Researcher: The target is the gliding motility lipoprotein GldH from Rikenellaceae, possibly just one domain of it: MALCCMLLSAGCSGRPESRAVAVNPCGWKSVEEREVSFVNSDTVSLRELSVFAVTGGRCSAGCDSLPLEITVHTPDSLLFIERVVLPFGTDAAEGTVRQRTFRSHGVLRREGTYRFAVSHTSGTPVRGLRAVGIEITETEHGKR

The starting design is a 77-residue minibinder: MKYKKLDSSFEDFLKEIAIKYLRENGIKDIDEEDFSVDKQLKDGDPLFTLNFEAEGKYISVFINEGQIIAIKARPAN

Predicted starting complex, target first:
Amino acid sequence: MALCCMLLSAGCSGRPESRAVAVNPCGWKSVEEREVSFVNSDTVSLRELSVFAVTGGRCSAGCDSLPLEITVHTPDSLLFIERVVLPFGTDAAEGTVRQRTFRSHGVLRREGTYRFAVSHTSGTPVRGLRAVGIEITETEHGKR
Amino acid sequence: MKYKKLDSSFEDFLKEIAIKYLRENGIKDIDEEDFSVDKQLKDGDPLFTLNFEAEGKYISVFINEGQIIAIKARPAN
Repeated sequence: MALCCMLLSAGCSGRPESRAVAVNPCGWKSVEEREVSFVNSDTVSLRELSVFAVTGGRCSAGCDSLPLEITVHTPDSLLFIERVVLPFGTDAAEGTVRQRTFRSHGVLRREGTYRFAVSHTSGTPVRGLRAVGIEITETEHGKR
Repeated sequence: MKYKKLDSSFEDFLKEIAIKYLRENGIKDIDEEDFSVDKQLKDGDPLFTLNFEAEGKYISVFINEGQIIAIKARPAN
């Protein structure tokens, strides 16, 4: 058990890992940041960082795109802001995942916890989303 | 599939829900050695993400309020 837990921490390098947090599908307010975190132990590999959203709740007002702001808090207390627009069709089925890469050749230069706070900049509450999240993978090792 | 948050053994139950659903939808070769179960709690509303590998794919299953709300799959070359 303990050895497998240690290997899980080290062995997650190269494999996509997604983490998500729920939002209110009938009104995700722009001031409501949603945060996920990852513990990094690989400071040399090139990483692909993506943001995604999960549709649901049928409260959607038909928004074609979702402007997101991702605030990255590094283990050494630096703060970076990334902006991404997710393409959302008005006809997306419930449970659809839309994903967009916001950093394709980045190195996570510090060991420790990286926190990703996701908010939208639409100016009005966003309907029809059940969750938002972050995926991290290694771009040089291909897919696992 | 209505499910309440209980104790730490609850994660094993979530794995069973995910595996049952995948099998019913034609994914037969499922390795129960999934090592990644993530829980994110905001305003008392927990969301669970199960990350694992099956049939040459990396799969993420998202569960909220005892229901699978989405599945994400990527090829595992």

How does it sit?

Modeller: Four binder strands face the target, lying along its strand from Pro16 to Ala22 and reaching Phe52, Val54 and Glu135 nearby. All structures and outcomes here come from computer prediction, with no binding measured. Each round is compared with the reference, the best design so far.

Researcher: Binder Lys72 hydrogen-bonds to target Ser18 and Gln99, touches Val97 and forms a salt bridge with Glu135. Would K72L compromise the hold?

Modeller: Yes, the predicted hold weakens. Leucine only grazes those residues, and it has no polar tip to replace the lysine's bonds.

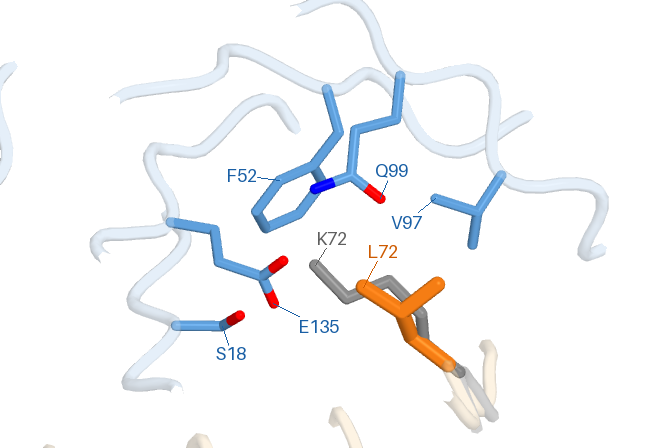
K72L near target Ser18, Gln99 and Glu135, with the old side chain gray, the new one orange and target residues blue. Throughout, dashed lines are the polar contacts of just the one model drawn; the description keeps to bonds found in a majority of the models.

Researcher: Binder Ile69 rests against target Val54 and Arg130. What would you expect from I69D?

Modeller: Much weaker predicted binding, with no reliable placement of the binder. Even with an arginine nearby, a charge is probably a poor replacement for hydrocarbon against Val54.

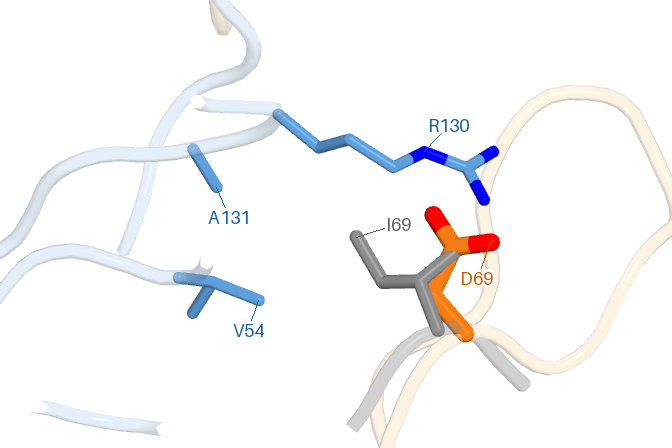
I69D laid onto the earlier pose, with target Val54, Arg130 and Ala131.

Researcher: Binder Arg74 touches target Pro16 and forms a salt bridge with Glu135. Does R74W reduce the hold?

Modeller: Yes, in the prediction. Tryptophan still touches both and hydrogen-bonds to Glu135, but binder Asn51 and Lys72 lose their bonds to target Ser18. The bulky ring may disturb its neighbours.

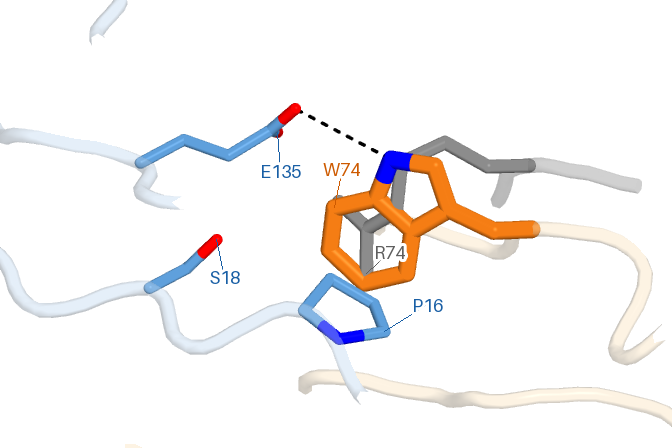
R74W with target Pro16, Ser18 and Glu135.

Researcher: Binder Phe35, in a loop, has no steady target contact. Does F35L tighten or loosen the modelled complex?

Modeller: Neither, appreciably. Leucine makes no steady contact either, and the reference stays.

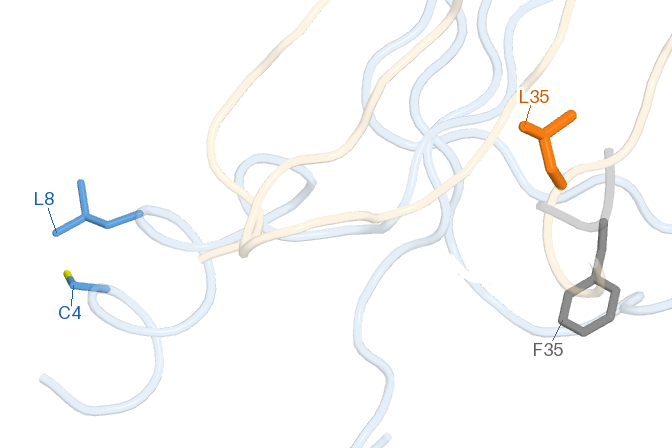
F35L with target Cys4 and Leu8.

Researcher: Binder Asp38 forms a salt bridge with target Arg19. Tell me whether D38F affects binding.

Modeller: It seems to: predicted binding weakens. Phenylalanine lies against Arg19 but cannot pair with its charge, which is probably what counts here.

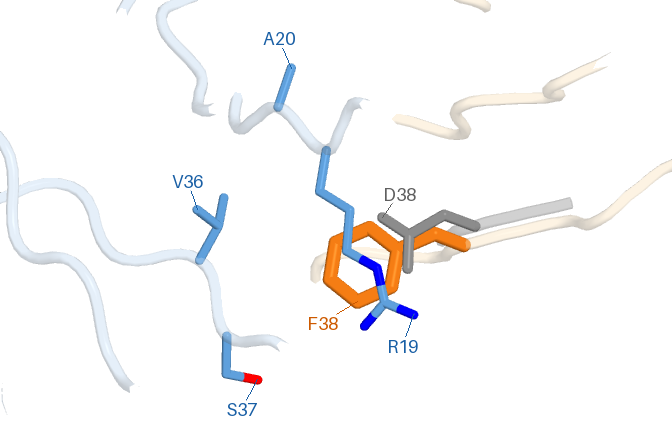
D38F with target Arg19, Ala20, Val36 and Ser37.

Researcher: Binder Thr49 just brushes target Ser18, Arg19 and Ala20. Would T49E compromise the hold?

Modeller: Yes, severely: the prediction no longer settles on a trustworthy pose. There may be too little room beside that target strand for a longer, charged side chain.

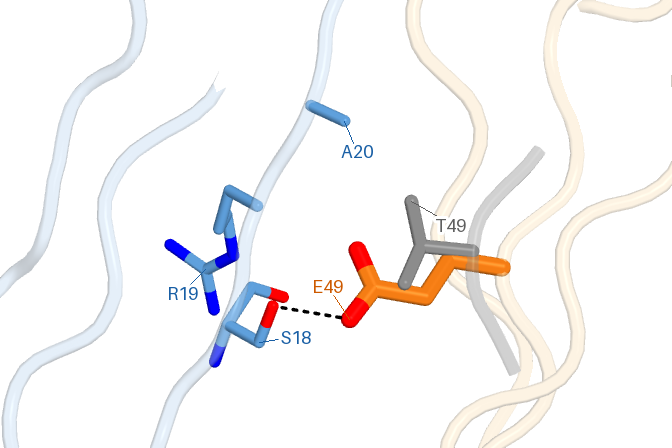
T49E with target Ser18, Arg19 and Ala20.

Researcher: Binder Phe62 sits against target Ser18, Ala20 and Phe52. What should F62Q do to binding?

Modeller: Weaken it greatly, by prediction, leaving the pose uncertain. A flexible, polar glutamine probably cannot fill this largely hydrophobic patch as the ring does.

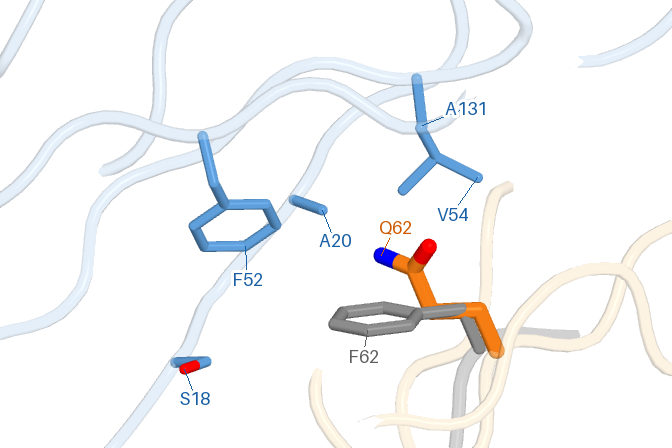
F62Q laid onto the earlier pose, with target Ser18, Ala20, Phe52 and Val54.

Researcher: Binder Val61, in the third strand, makes no steady contact with the target. Does V61A reduce the hold?

Modeller: No, the predicted hold becomes firmer, and this design becomes the reference. Alanine makes no contact either, but binder Thr49 now lies against target Arg19 and hydrogen-bonds to the Ala20 backbone, while binder Arg74 slips off target Glu135. The smaller residue may let the sheet settle differently.

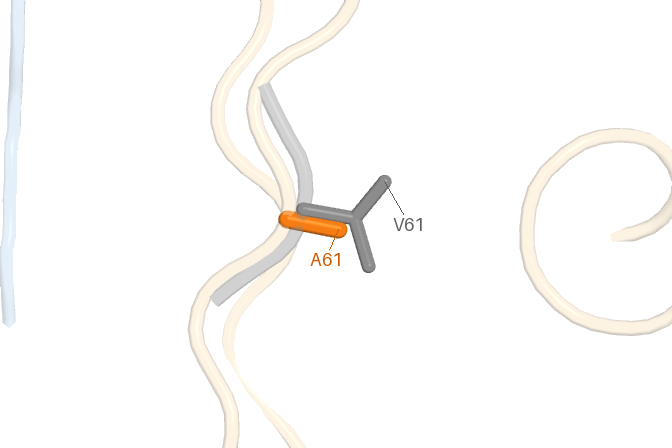
V61A, with no target residue close enough to draw.

Researcher: Binder Lys42 touches target Arg34, putting two positive charges together. Does K42I tighten or loosen the modelled complex?

Modeller: It stays about the same, so the change is not kept. Isoleucine removes the repulsion and touches target Val21, Ala22 and Arg34, but binder Asp43 loses a salt bridge with Arg34. The gains and losses may cancel.

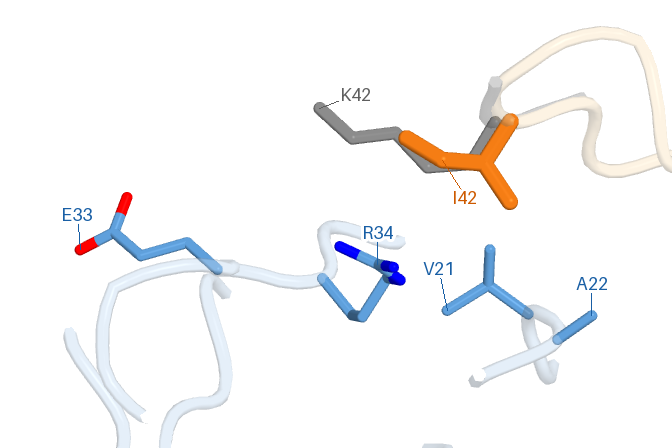
K42I with target Val21, Ala22 and Arg34.

Researcher: With V61A in place, binder Lys72 still bonds to target Ser18, Gln99 and Glu135. Tell me whether K72L affects binding in this background.

Modeller: Predicted binding weakens sharply, and this time no dependable pose emerges. Losing the polar bonds is again the likely cause, though the contacts don't explain the larger penalty.

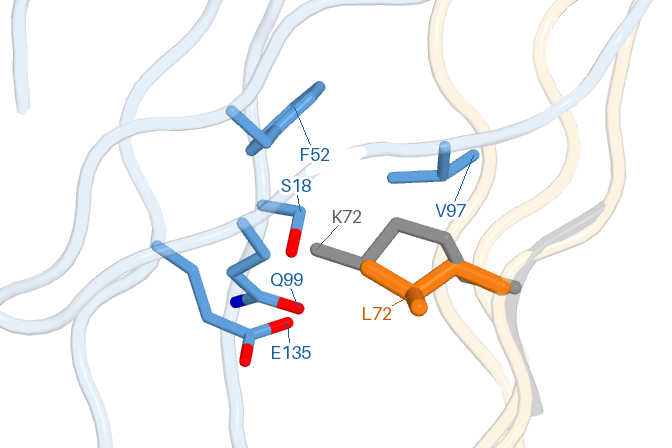
K72L with target Ser18, Val97, Gln99 and Glu135.

Researcher: Binder Leu47 covers target Ala20, Val21 and Ala22. Would L47V compromise the hold?

Modeller: Yes, the modelled hold loosens. Valine reaches only Val21, the pose shifts, and binder Gln40 leaves target Ala20 and Val21. New backbone hydrogen bonds appear elsewhere, but leucine's reach seems to matter more.

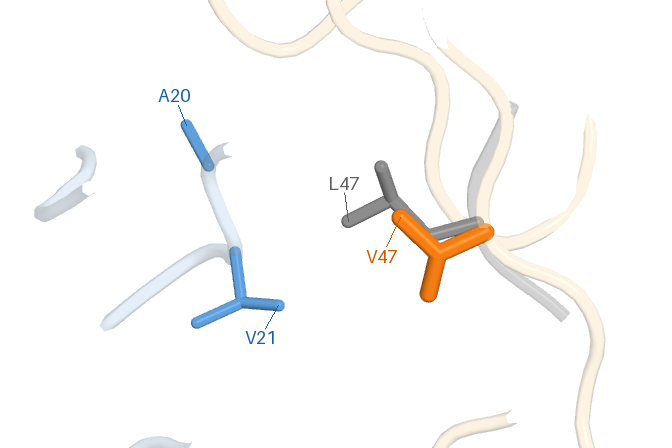
L47V with target Ala20 and Val21, the old binder laid onto the new pose.

Researcher: In the current reference, binder Arg74 rests on target Pro16. What would you expect from R74N?

Modeller: Weaker predicted binding. Asparagine keeps Pro16 and hydrogen-bonds to target Glu135, but distant contacts go, including binder Asp43's salt bridge. Both replacements here are neutral, so positive charge near Glu135 may help, though this reference shows no steady salt bridge from Arg74.

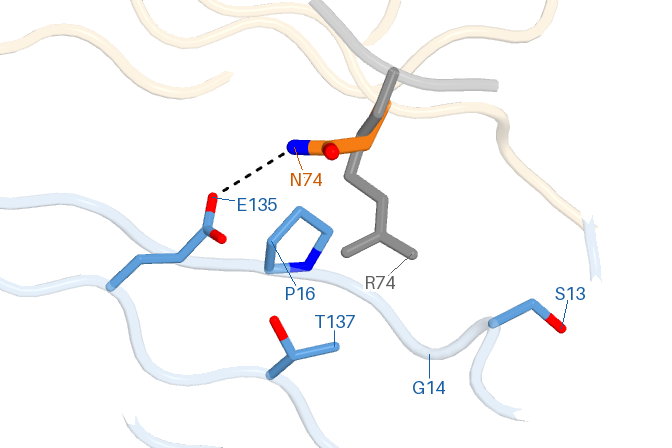
R74N with target Pro16, Glu135 and Thr137.

Researcher: Back to binder Phe62, against target Ser18, Ala20 and Phe52. Does F62L reduce the hold?

Modeller: Yes, the predicted loss is large. Leucine retains only Phe52, and binder contacts with target Val21 and Arg34 also go. Taken with glutamine, this suggests the site needs the ring's breadth as well as hydrophobicity.

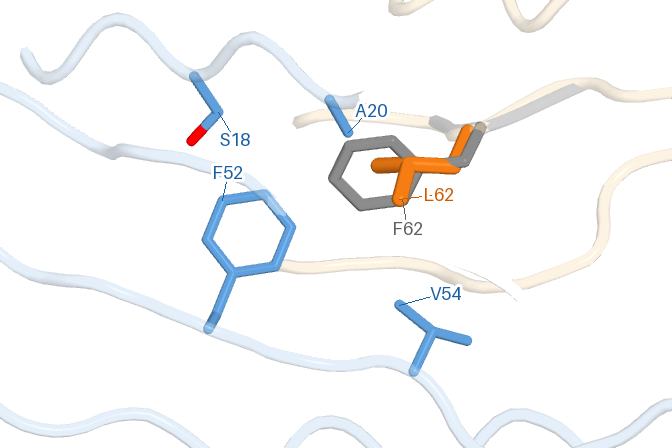
F62L with target Ser18, Ala20, Phe52 and Val54.

Researcher: Binder Ser36 grazes target Glu17. Does S36R tighten or loosen the modelled complex?

Modeller: It loosens it. The arginine ends up against target Arg15 rather than pairing with Glu17, and the like charges probably repel.

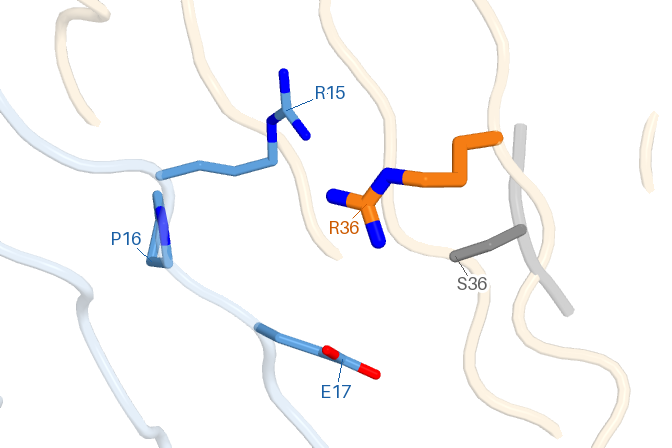
S36R with target Arg15, Pro16 and Glu17.

Researcher: Binder Ile71 has only a glancing contact with target Val97. Tell me whether I71V affects binding.

Modeller: It seems to: computed binding weakens. Valine has no steady target contact. Farther away, binder Gln40 leaves target Ala20 and Val21 while binder Asp45 and Pro46 move onto the end of that strand. The effect may be indirect, and the contacts give no clear cause.

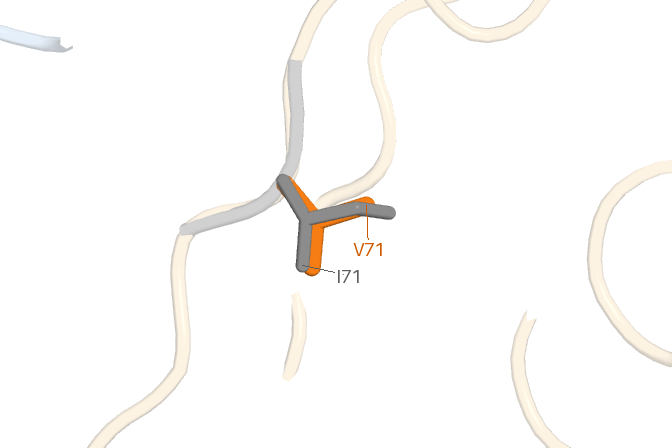
I71V, with no target residue close enough to draw.

Researcher: Binder Lys42 still lies against the like charge of target Arg34. Would K42S compromise the hold?

Modeller: Unlikely; the predicted hold tightens, and K42S joins V61A in the reference. Serine hydrogen-bonds to Arg34 and to the target's Ala22 backbone. Isoleucine also removed the charge without a gain, so the benefit probably comes from making these bonds while keeping binder Asp43's salt bridge.

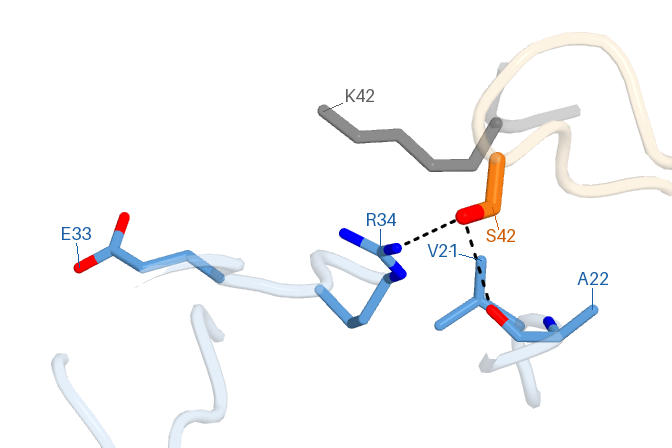
K42S with target Val21, Ala22 and Arg34.

Researcher: Binder Lys72 keeps its bonds to target Ser18, Gln99 and Glu135 and its contact with Val97. What should K72Q do?

Modeller: Weaken predicted binding. Glutamine retains Val97 and the Gln99 hydrogen bond but loses Ser18 and the salt bridge. As with leucine, the missing charged tip is the likely reason, so polarity alone seems insufficient.

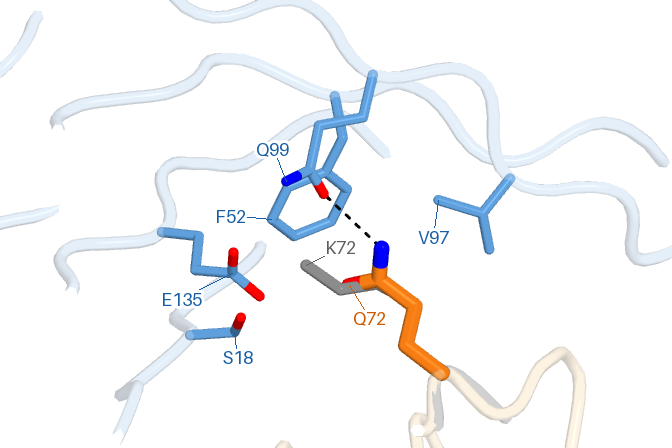
K72Q with target Ser18, Val97, Gln99 and Glu135.

Researcher: Binder Leu14, in a loop, has no steady target contact. Does L14D reduce the hold?

Modeller: No, the predicted hold becomes firmer, and the change is kept. Aspartate has no steady contact either. Elsewhere, binder Glu65 gains a salt bridge with target Arg130, and binder Asp43 is no longer close to the like charge of target Glu32. Those shifts may help, but how the change causes them is unclear.

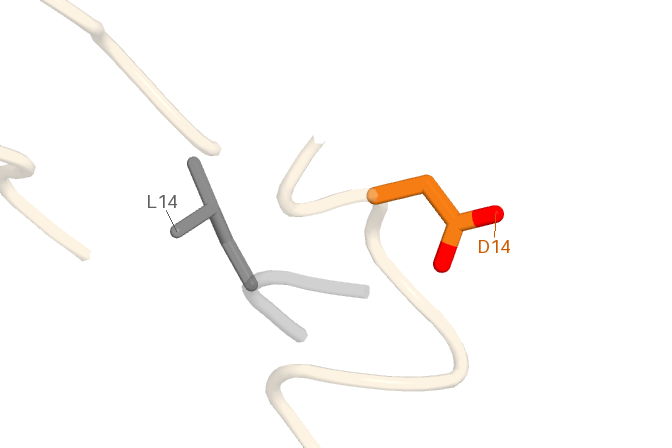
L14D, the old binder laid onto the new pose, with no target residue close enough to draw.

Researcher: Which design comes out best overall?

Modeller: The one carrying V61A, K42S and L14D. It is predicted to bind far better than the start, with a confidently modelled interface: MKYKKLDSSFEDFDKEIAIKYLRENGIKDIDEEDFSVDKQLSDGDPLFTLNFEAEGKYISAFINEGQIIAIKARPAN

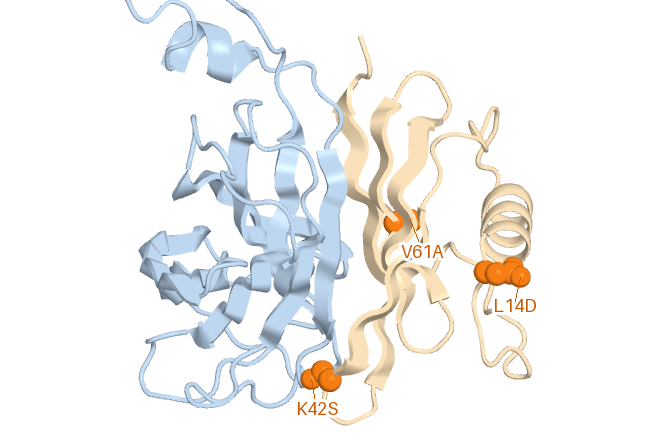
The final complex, with the target pale blue, the binder pale orange and the side chains that differ from the start as orange spheres.

Researcher: So what does this target want from a binder?

Modeller: The predictions favor a sheet lying along target Pro16 to Ala22, with hydrophobic side chains of the right size: binder Phe62 over target Ala20 and Phe52, binder Ile69 on target Val54, and binder Leu47 across target Ala20 to Ala22. Around these they favor matched charges, with binder Lys72 meeting target Glu135 and binder Asp38 meeting target Arg19. Arginine is preferred at binder position 74, and small hydroxyl side chains at 42 and 49, where they bond to the target backbone.

They disfavor shrinking binder Phe62, Leu47 or Ile71, putting acids at 49 or 69, neutralizing 38, 72 or 74, and placing positive charge against target Arg15. Positions away from the interface deserve attention too, since alanine at binder 61 and aspartate at 14 each improve predicted binding without any steady contact of their own.